Scientist: The target is a FabA/FabZ beta-hydroxyacyl-(acyl-carrier-protein) dehydratase from Planctomycetota, and the binder is a 118-residue nanobody.

The target sequence is: MRWFWIDRFIEFERGRRAVALKCVSMAEEQIDDYCPGNPFMPHSLIIEGLAQTAGLLIGESGGFEARVVLAKVSKAVFHRMAMPGDQLRYTAALQSVSKDGAIANCTSHIGDQLQAEVDLMFAFLDDRFPSGPLFEPAEFVVLCHSFGMYDVGKTETGEPIQLPKFYQDAQTAALATYSEERPKSSVVVEPSATTAGASSSS

The starting nanobody is: QVKLEESGGGLVQAGGSLRLSCAASGRTVVFFINGWFRQTPGKERELVAAIKVIRDRTHYADSVKGRFTISRDNAKSTVYLQMNSLKPEDTAVYYCAAKSGGSEYYYWGPGTQVTVSS

Folding the sequences together gives this model.
Amino acid sequence: MRWFWIDRFIEFERGRRAVALKCVSMAEEQIDDYCPGNPFMPHSLIIEGLAQTAGLLIGESGGFEARVVLAKVSKAVFHRMAMPGDQLRYTAALQSVSKDGAIANCTSHIGDQLQAEVDLMFAFLDDRFPSGPLFEPAEFVVLCHSFGMYDVGKTETGEPIQLPKFYQDAQTAALATYSEERPKSSVVVEPSATTAGASSSS
Amino acid sequence: QVKLEESGGGLVQAGGSLRLSCAASGRTVVFFINGWFRQTPGKERELVAAIKVIRDRTHYADSVKGRFTISRDNAKSTVYLQMNSLKPEDTAVYYCAAKSGGSEYYYWGPGTQVTVSS
């Protein structure tokens, strides 16, 4: 099962900030958890979406040399509820980084309206920790690609962040194989992304 | 845009000490790798010391190991090079450098002169 609480990036600036979108849909299971007939996006899952936005920013900015996990919510102020049909715009700004973790200042907006203010503290996990799987760079690249990060990402100098060469080579080989085979059914089954989505929440 | 600026250079006698500082200004960008390089006339820039912020992993050139210490003040986003037991051979222009973990190229400061007299 995929644990994705953002839909895609619309801005991503290495070492500085990222902006992601989350569309709230009536089809989502969590919307009717608290009070049947009164659907809303739970605040805890908005925090999760902000954590995924900030965690990917921190991870990419650090070259994915350590796993990034949410350690603490140091501030959370909600000004309004998010309802089905709303589009949440998550902004994460990288405040600081230290040997053990990082701090991000985050906001959520619906249109021009400030919806939430959340400050997050992340930890860099030691690979020896049994509580989290080792996060392979390829799995992370797939996640960033799925969220459209490489379509909008900028380096510190404003140059486009490039899709890693090993991933480009794998895509080229897969496309060549697909083009040379007889047409198959229109259904393409991809490997599950369930583990990649969970890494930012653990 | 982002601007790196060194300070703390100057003239010092052999055996003395200096502390170089590097501050970032302009756009707020957090760098994950910081370093100090030096260059003497007619030679290539050489790495003196580097620090990866994650786990404070440091690296030093053999010629300065044990005498120089790189450090970072996370609150001020400032990087330091403490230079002790200075030798005339340490005379050079010292450059602050910074990048993210995934970036190929460093940002550079304009450099500061360090002169060690015998």

Where is the site?

Colleague: It centres on the target's hydrophobic L94 and V97, beside helix residues S61 and G62. Around them lie strand residues E13 and F124 and loops carrying R14, G15, E65, K99 and E156. All structures and outcomes here are computed predictions, with no binding measurements behind them. Numbering runs sequentially along each chain, without an antibody scheme.

Scientist: What happens with V29Y and V30I in the binder's CDR1, plus R55V in CDR2?

Colleague: That variant ranks far worse, and cannot be placed reliably. Originally, V29 rests against target G15 and E156, V30 against L94 and V97, and R55 forms a salt bridge with target D100. Added bulk or the lost charge could be responsible, but the edits cannot be separated.

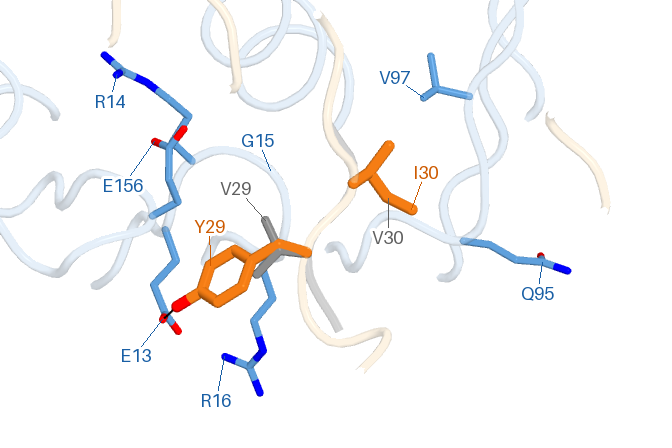
V30I and V29Y near target G15, V97 and E156, with old side chains gray, new ones orange and target residues blue. The close-ups each come from a single predicted structure, whose polar contacts are dashed; only those that persist from model to model count as bonds in the text.

Scientist: And T28V in CDR1, with S103M and Y107D in CDR3?

Colleague: The modelled interaction gets much weaker, leaving no dependable pose. T28 only grazes the target, whereas S103 hydrogen-bonds to target R14 and E156, and Y107 lies against E156 and T157. That suggests the CDR3 edits, without isolating either.

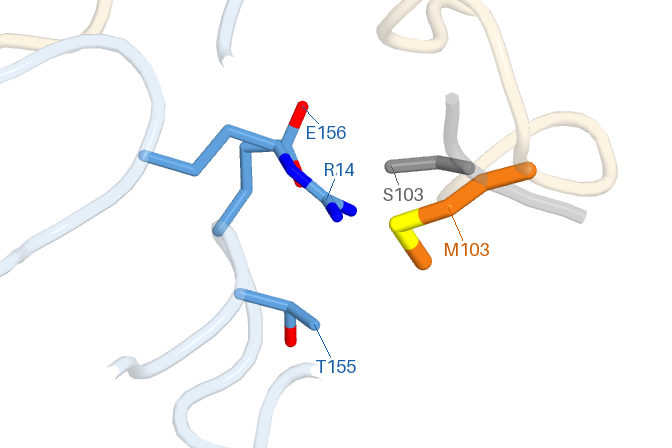
S103M beside target R14, T155 and E156.

Scientist: What about V30F alone?

Colleague: It ranks about the same, so the starting design stays. Phenylalanine keeps the backbone hydrogen bond to target G15 and extends its packing to Q95 and S96. Binder I54 gains target A66, but binder F32 loses target L94, so gains and losses may cancel.

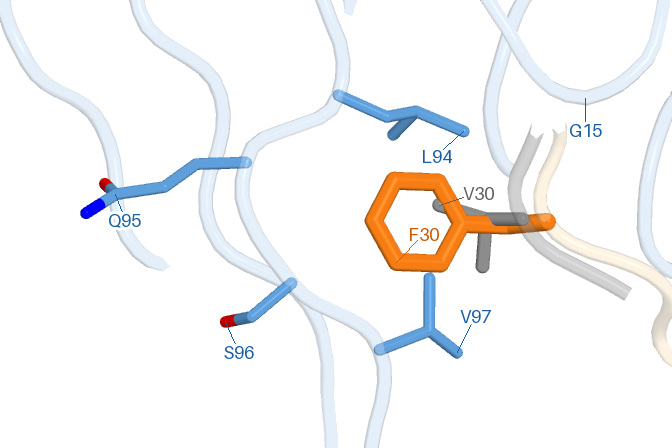
V30F with target G15 and L94 through V97.

Scientist: How does Y105E in CDR3 fare?

Colleague: It ranks better and becomes the best design so far. Neither the aromatic tyrosine nor the acidic glutamate touches the target consistently, so the contacts don't explain the gain.

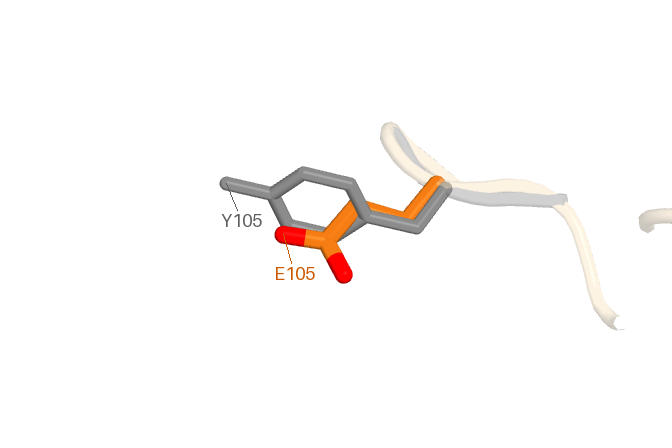
Y105E, with no target residue close enough to draw.

Scientist: On that background, what do R55G and D56G in CDR2 and S100G in CDR3 do?

Colleague: They strengthen the modelled interaction, and all three carry forward. The binder's G55 and G100 keep their backbone hydrogen bonds to target K99 and E156, respectively. Position 55 loses a bond to target L125, 56 loses most of its contact with K99, and 100 gives up R14 packing and a second bond to E156. Glycine may let the loops settle more comfortably, though this variant alone credits no single edit.

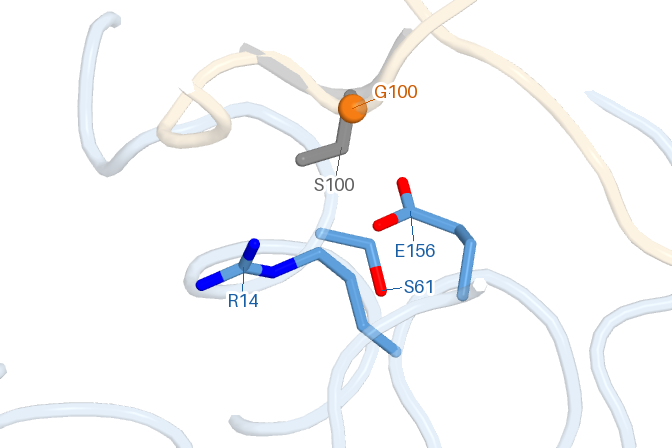
S100G among target R14, S61 and E156.

Scientist: What if that position becomes arginine, G100R?

Colleague: It ranks far below the best design so far, and the pose changes. The backbone bond to target E156 disappears. Arginine reaches target S61 and the E60 backbone, but also lies against R14, suggesting both crowding and repulsion between positive charges.

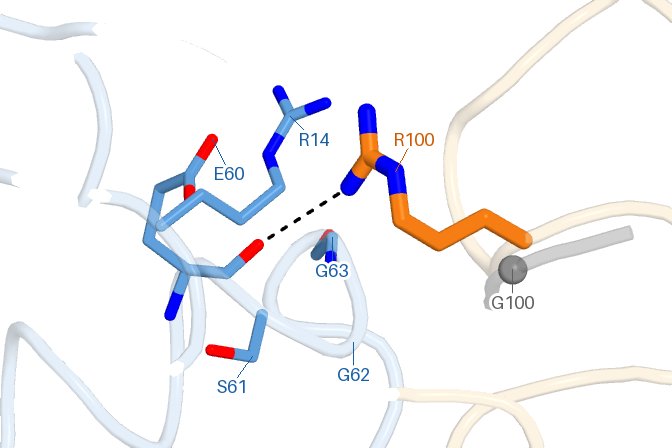
G100R near target R14, E60 and S61, with the old binder laid onto the new pose.

Scientist: And V53L in CDR2?

Colleague: The modelled interaction weakens. Valine contacts target V97 and S98, leucine only V97. Although binder V30 gains packing against target G15, the binder's framework R72 loses its hydrogen bond to the V97 backbone. The longer side chain may disturb the fit along this strand.

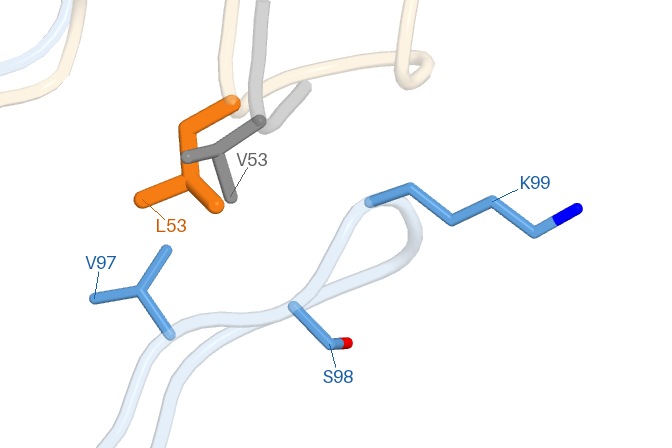
V53L alongside target V97, S98 and K99.

Scientist: What does restoring serine with G100S do?

Colleague: It ranks worse, even though serine regains the packing against target R14 and the extra hydrogen bond to E156. This isolates a benefit of glycine here, perhaps from its small size or backbone freedom. More contacts need not mean a better design.

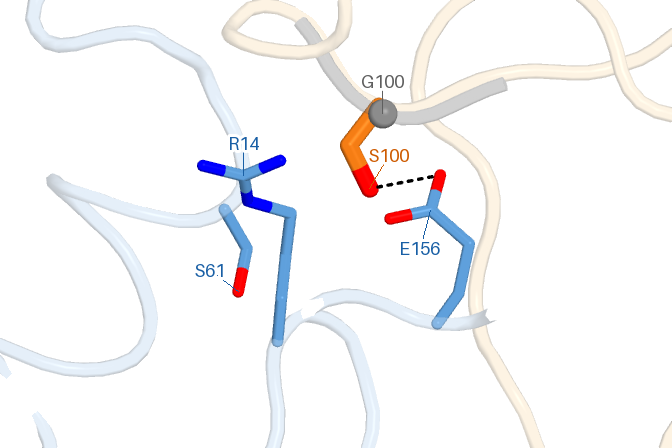
G100S with target R14, S61 and E156.

Scientist: How do T28I, V53L and G100R behave together?

Colleague: The variant ranks far worse and sits differently on the target. Binder I28 now packs against target R14 and G15, L53 shifts to target K99, and R100 again meets the positive target R14. The latter two edits are each unfavorable alone, so the effect of T28I remains unknown.

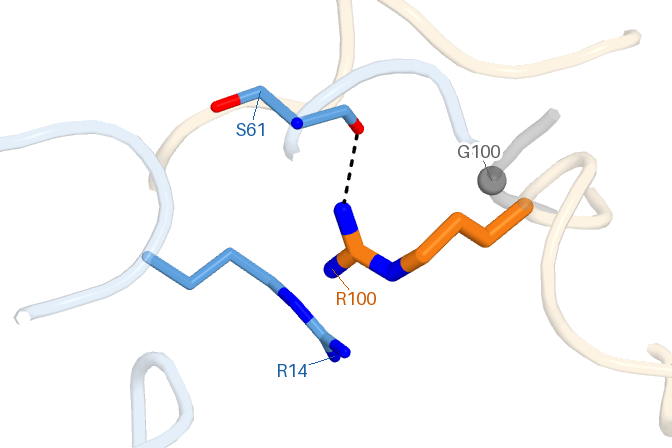
G100R near target R14 and S61, with the old binder laid onto the new pose.

Scientist: What about V29L in CDR1?

Colleague: It gives a weaker modelled interaction. Leucine still touches target G15 but trades E156 for R16. Compact valine seems better shaped to lie between the target's G15 and E156 loops.

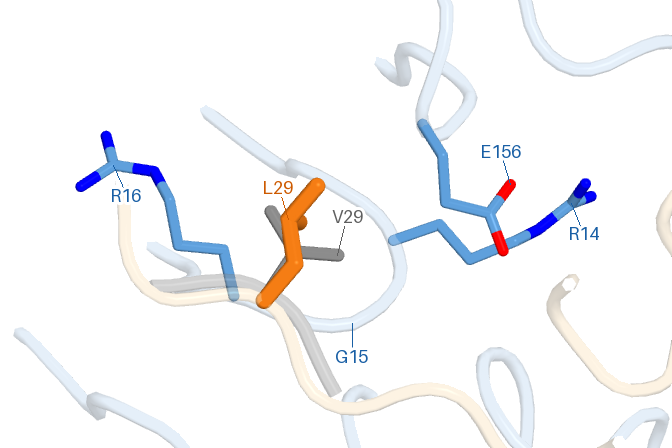
V29L among target R14, G15, R16 and E156.

Scientist: And K52S in CDR2?

Colleague: That ranks worse. Lysine forms a salt bridge with target E65, which the short, neutral serine hardly reaches. Binder R57 pairs with E65 instead, apparently without making up the loss.

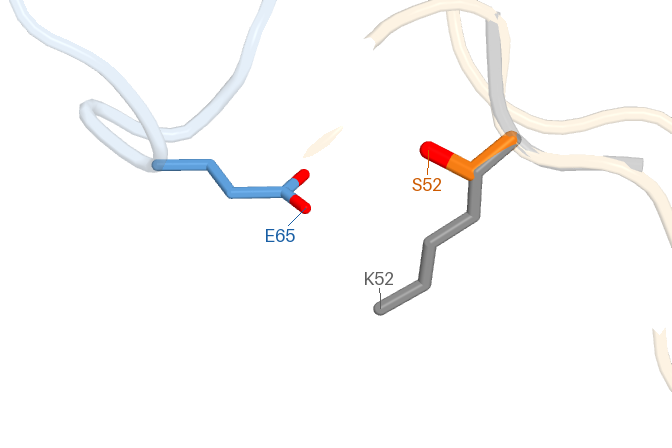
K52S beside target E65.

Scientist: What comes of G56W in the same loop?

Colleague: The ranking is essentially unchanged, and glycine stays. Tryptophan leans on target K99, which glycine only brushes. There seems to be room for bulk here, but little reward for it.

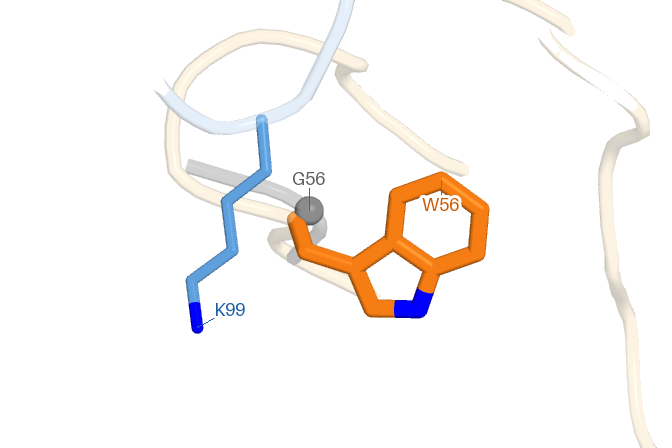
G56W beside target K99.

Scientist: How about G101L in CDR3?

Colleague: The modelled interaction becomes far weaker, with no convincing placement of the binder. G101 makes a backbone-to-backbone hydrogen bond with target S61, and that close approach to the helix probably leaves little room for a side chain.

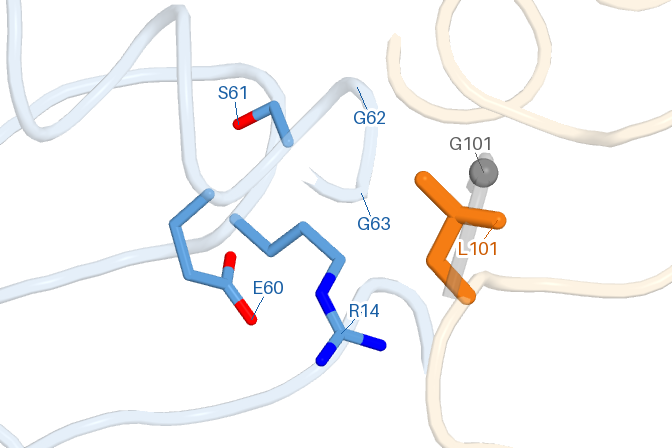
G101L near target R14 and E60 through G63.

Scientist: And G101D?

Colleague: It ranks worse than the best design so far. Aspartate contacts target G62 and G63, but loses the S61 bond and brings negative charge near E65. Since both a hydrophobic and an acidic replacement do worse, glycine's lack of a side chain probably matters.

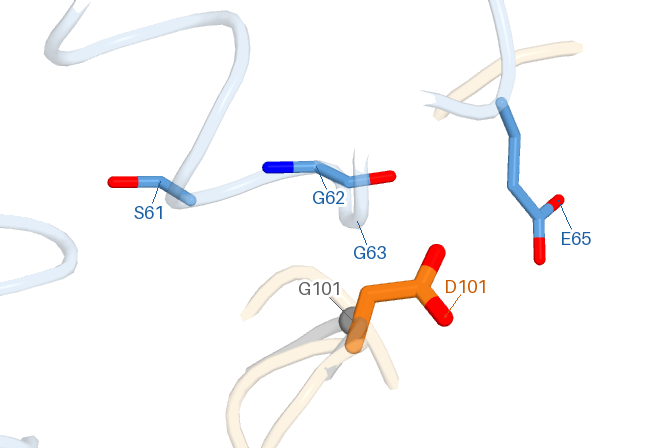
G101D with target S61, G62, G63 and E65.

Scientist: What does S103D, further along CDR3, do?

Colleague: The modelled interaction gets stronger, making this the best design so far. Serine's hydrogen bonds to target R14 and E156 vanish, aspartate makes no lasting contact, and binder R27 stops packing against target R16. These contacts don't account for the improvement.

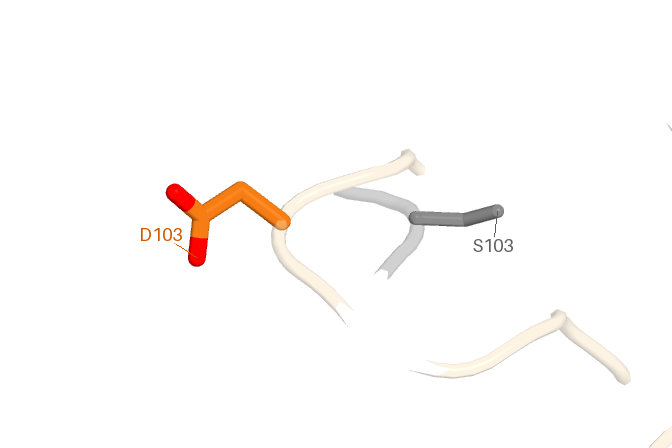
S103D, with the old binder laid onto the new pose and no target residue close enough to draw.

Scientist: With that kept, what about F32E in CDR1?

Colleague: It ranks far worse, and no reliable pose emerges. The phenylalanine ring spans target S61, G62, L94 and V97. Glutamate would remove that packing and put a charge against a largely nonpolar patch, which is probably costly.

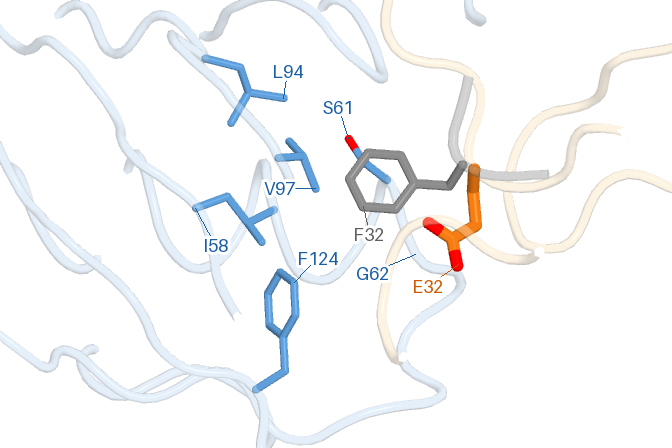
F32E among target I58, S61, G62, L94, V97 and F124.

Scientist: And K52G in CDR2?

Colleague: The modelled interaction is weaker. The lysine's salt bridge to target E65 goes, and binder R57 again steps in. Binder V53 gains target S98, while binder R72 loses its bond to target V97. As with serine, the result suggests that lysine's reach and charge matter.

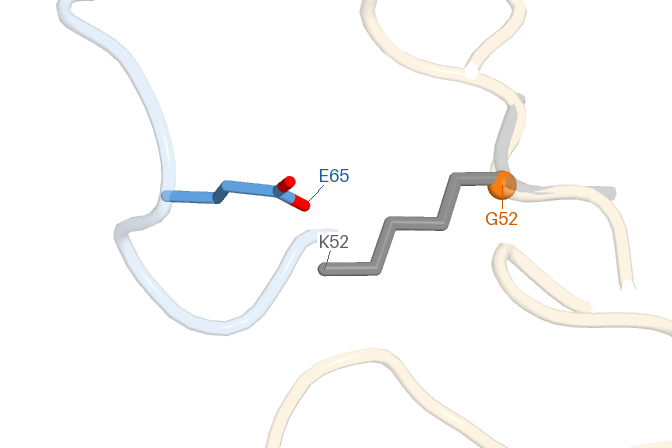
K52G beside target E65.

Scientist: Which design is best overall?

Colleague: The one carrying R55G, D56G, S100G, S103D and Y105E. It ranks far better than the start, and its predicted interface is moderately confident.

Its sequence is: QVKLEESGGGLVQAGGSLRLSCAASGRTVVFFINGWFRQTPGKERELVAAIKVIGGRTHYADSVKGRFTISRDNAKSTVYLQMNSLKPEDTAVYYCAAKGGGDEEYYWGPGTQVTVSS

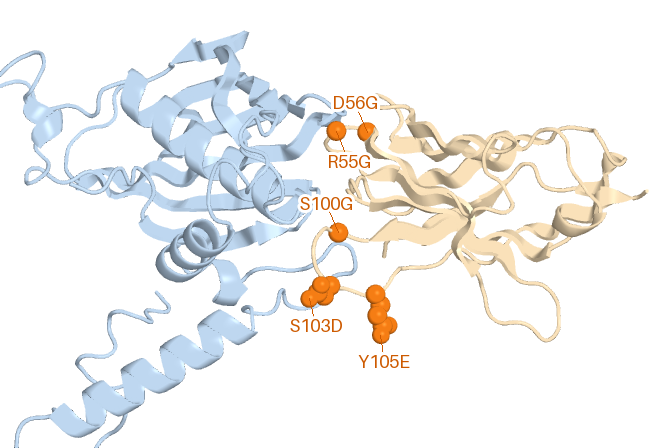
The whole final complex, with the target pale blue, the binder pale orange and side chains that differ from the start as orange spheres.

Scientist: So what does this target want from a binder?

Colleague: The predictions favor a hydrophobic centre, with binder F32 and V30 covering target L94 and V97, and I54 against target A66 and F124. Valine is preferred to leucine at binder positions 29 and 53, while 30 and 56 accept aromatic bulk without benefit. Around that centre, a long, positive K52 pairs with target E65. The binder's R27 also pairs with target E13, though no variant tests it.

They also favor close backbone contacts: binder V30 with target G15, G55 with K99, G100 with E156, and G101 with S61. Glycine does best among the residues tried at binder 100 and 101, and acidic residues help at 103 and 105 for reasons the contacts leave open. The edits to avoid are those that put an acid at 32, remove the lysine at 52, or add side chains at 100 and 101, especially arginine beside the target's R14 or leucine against its helix.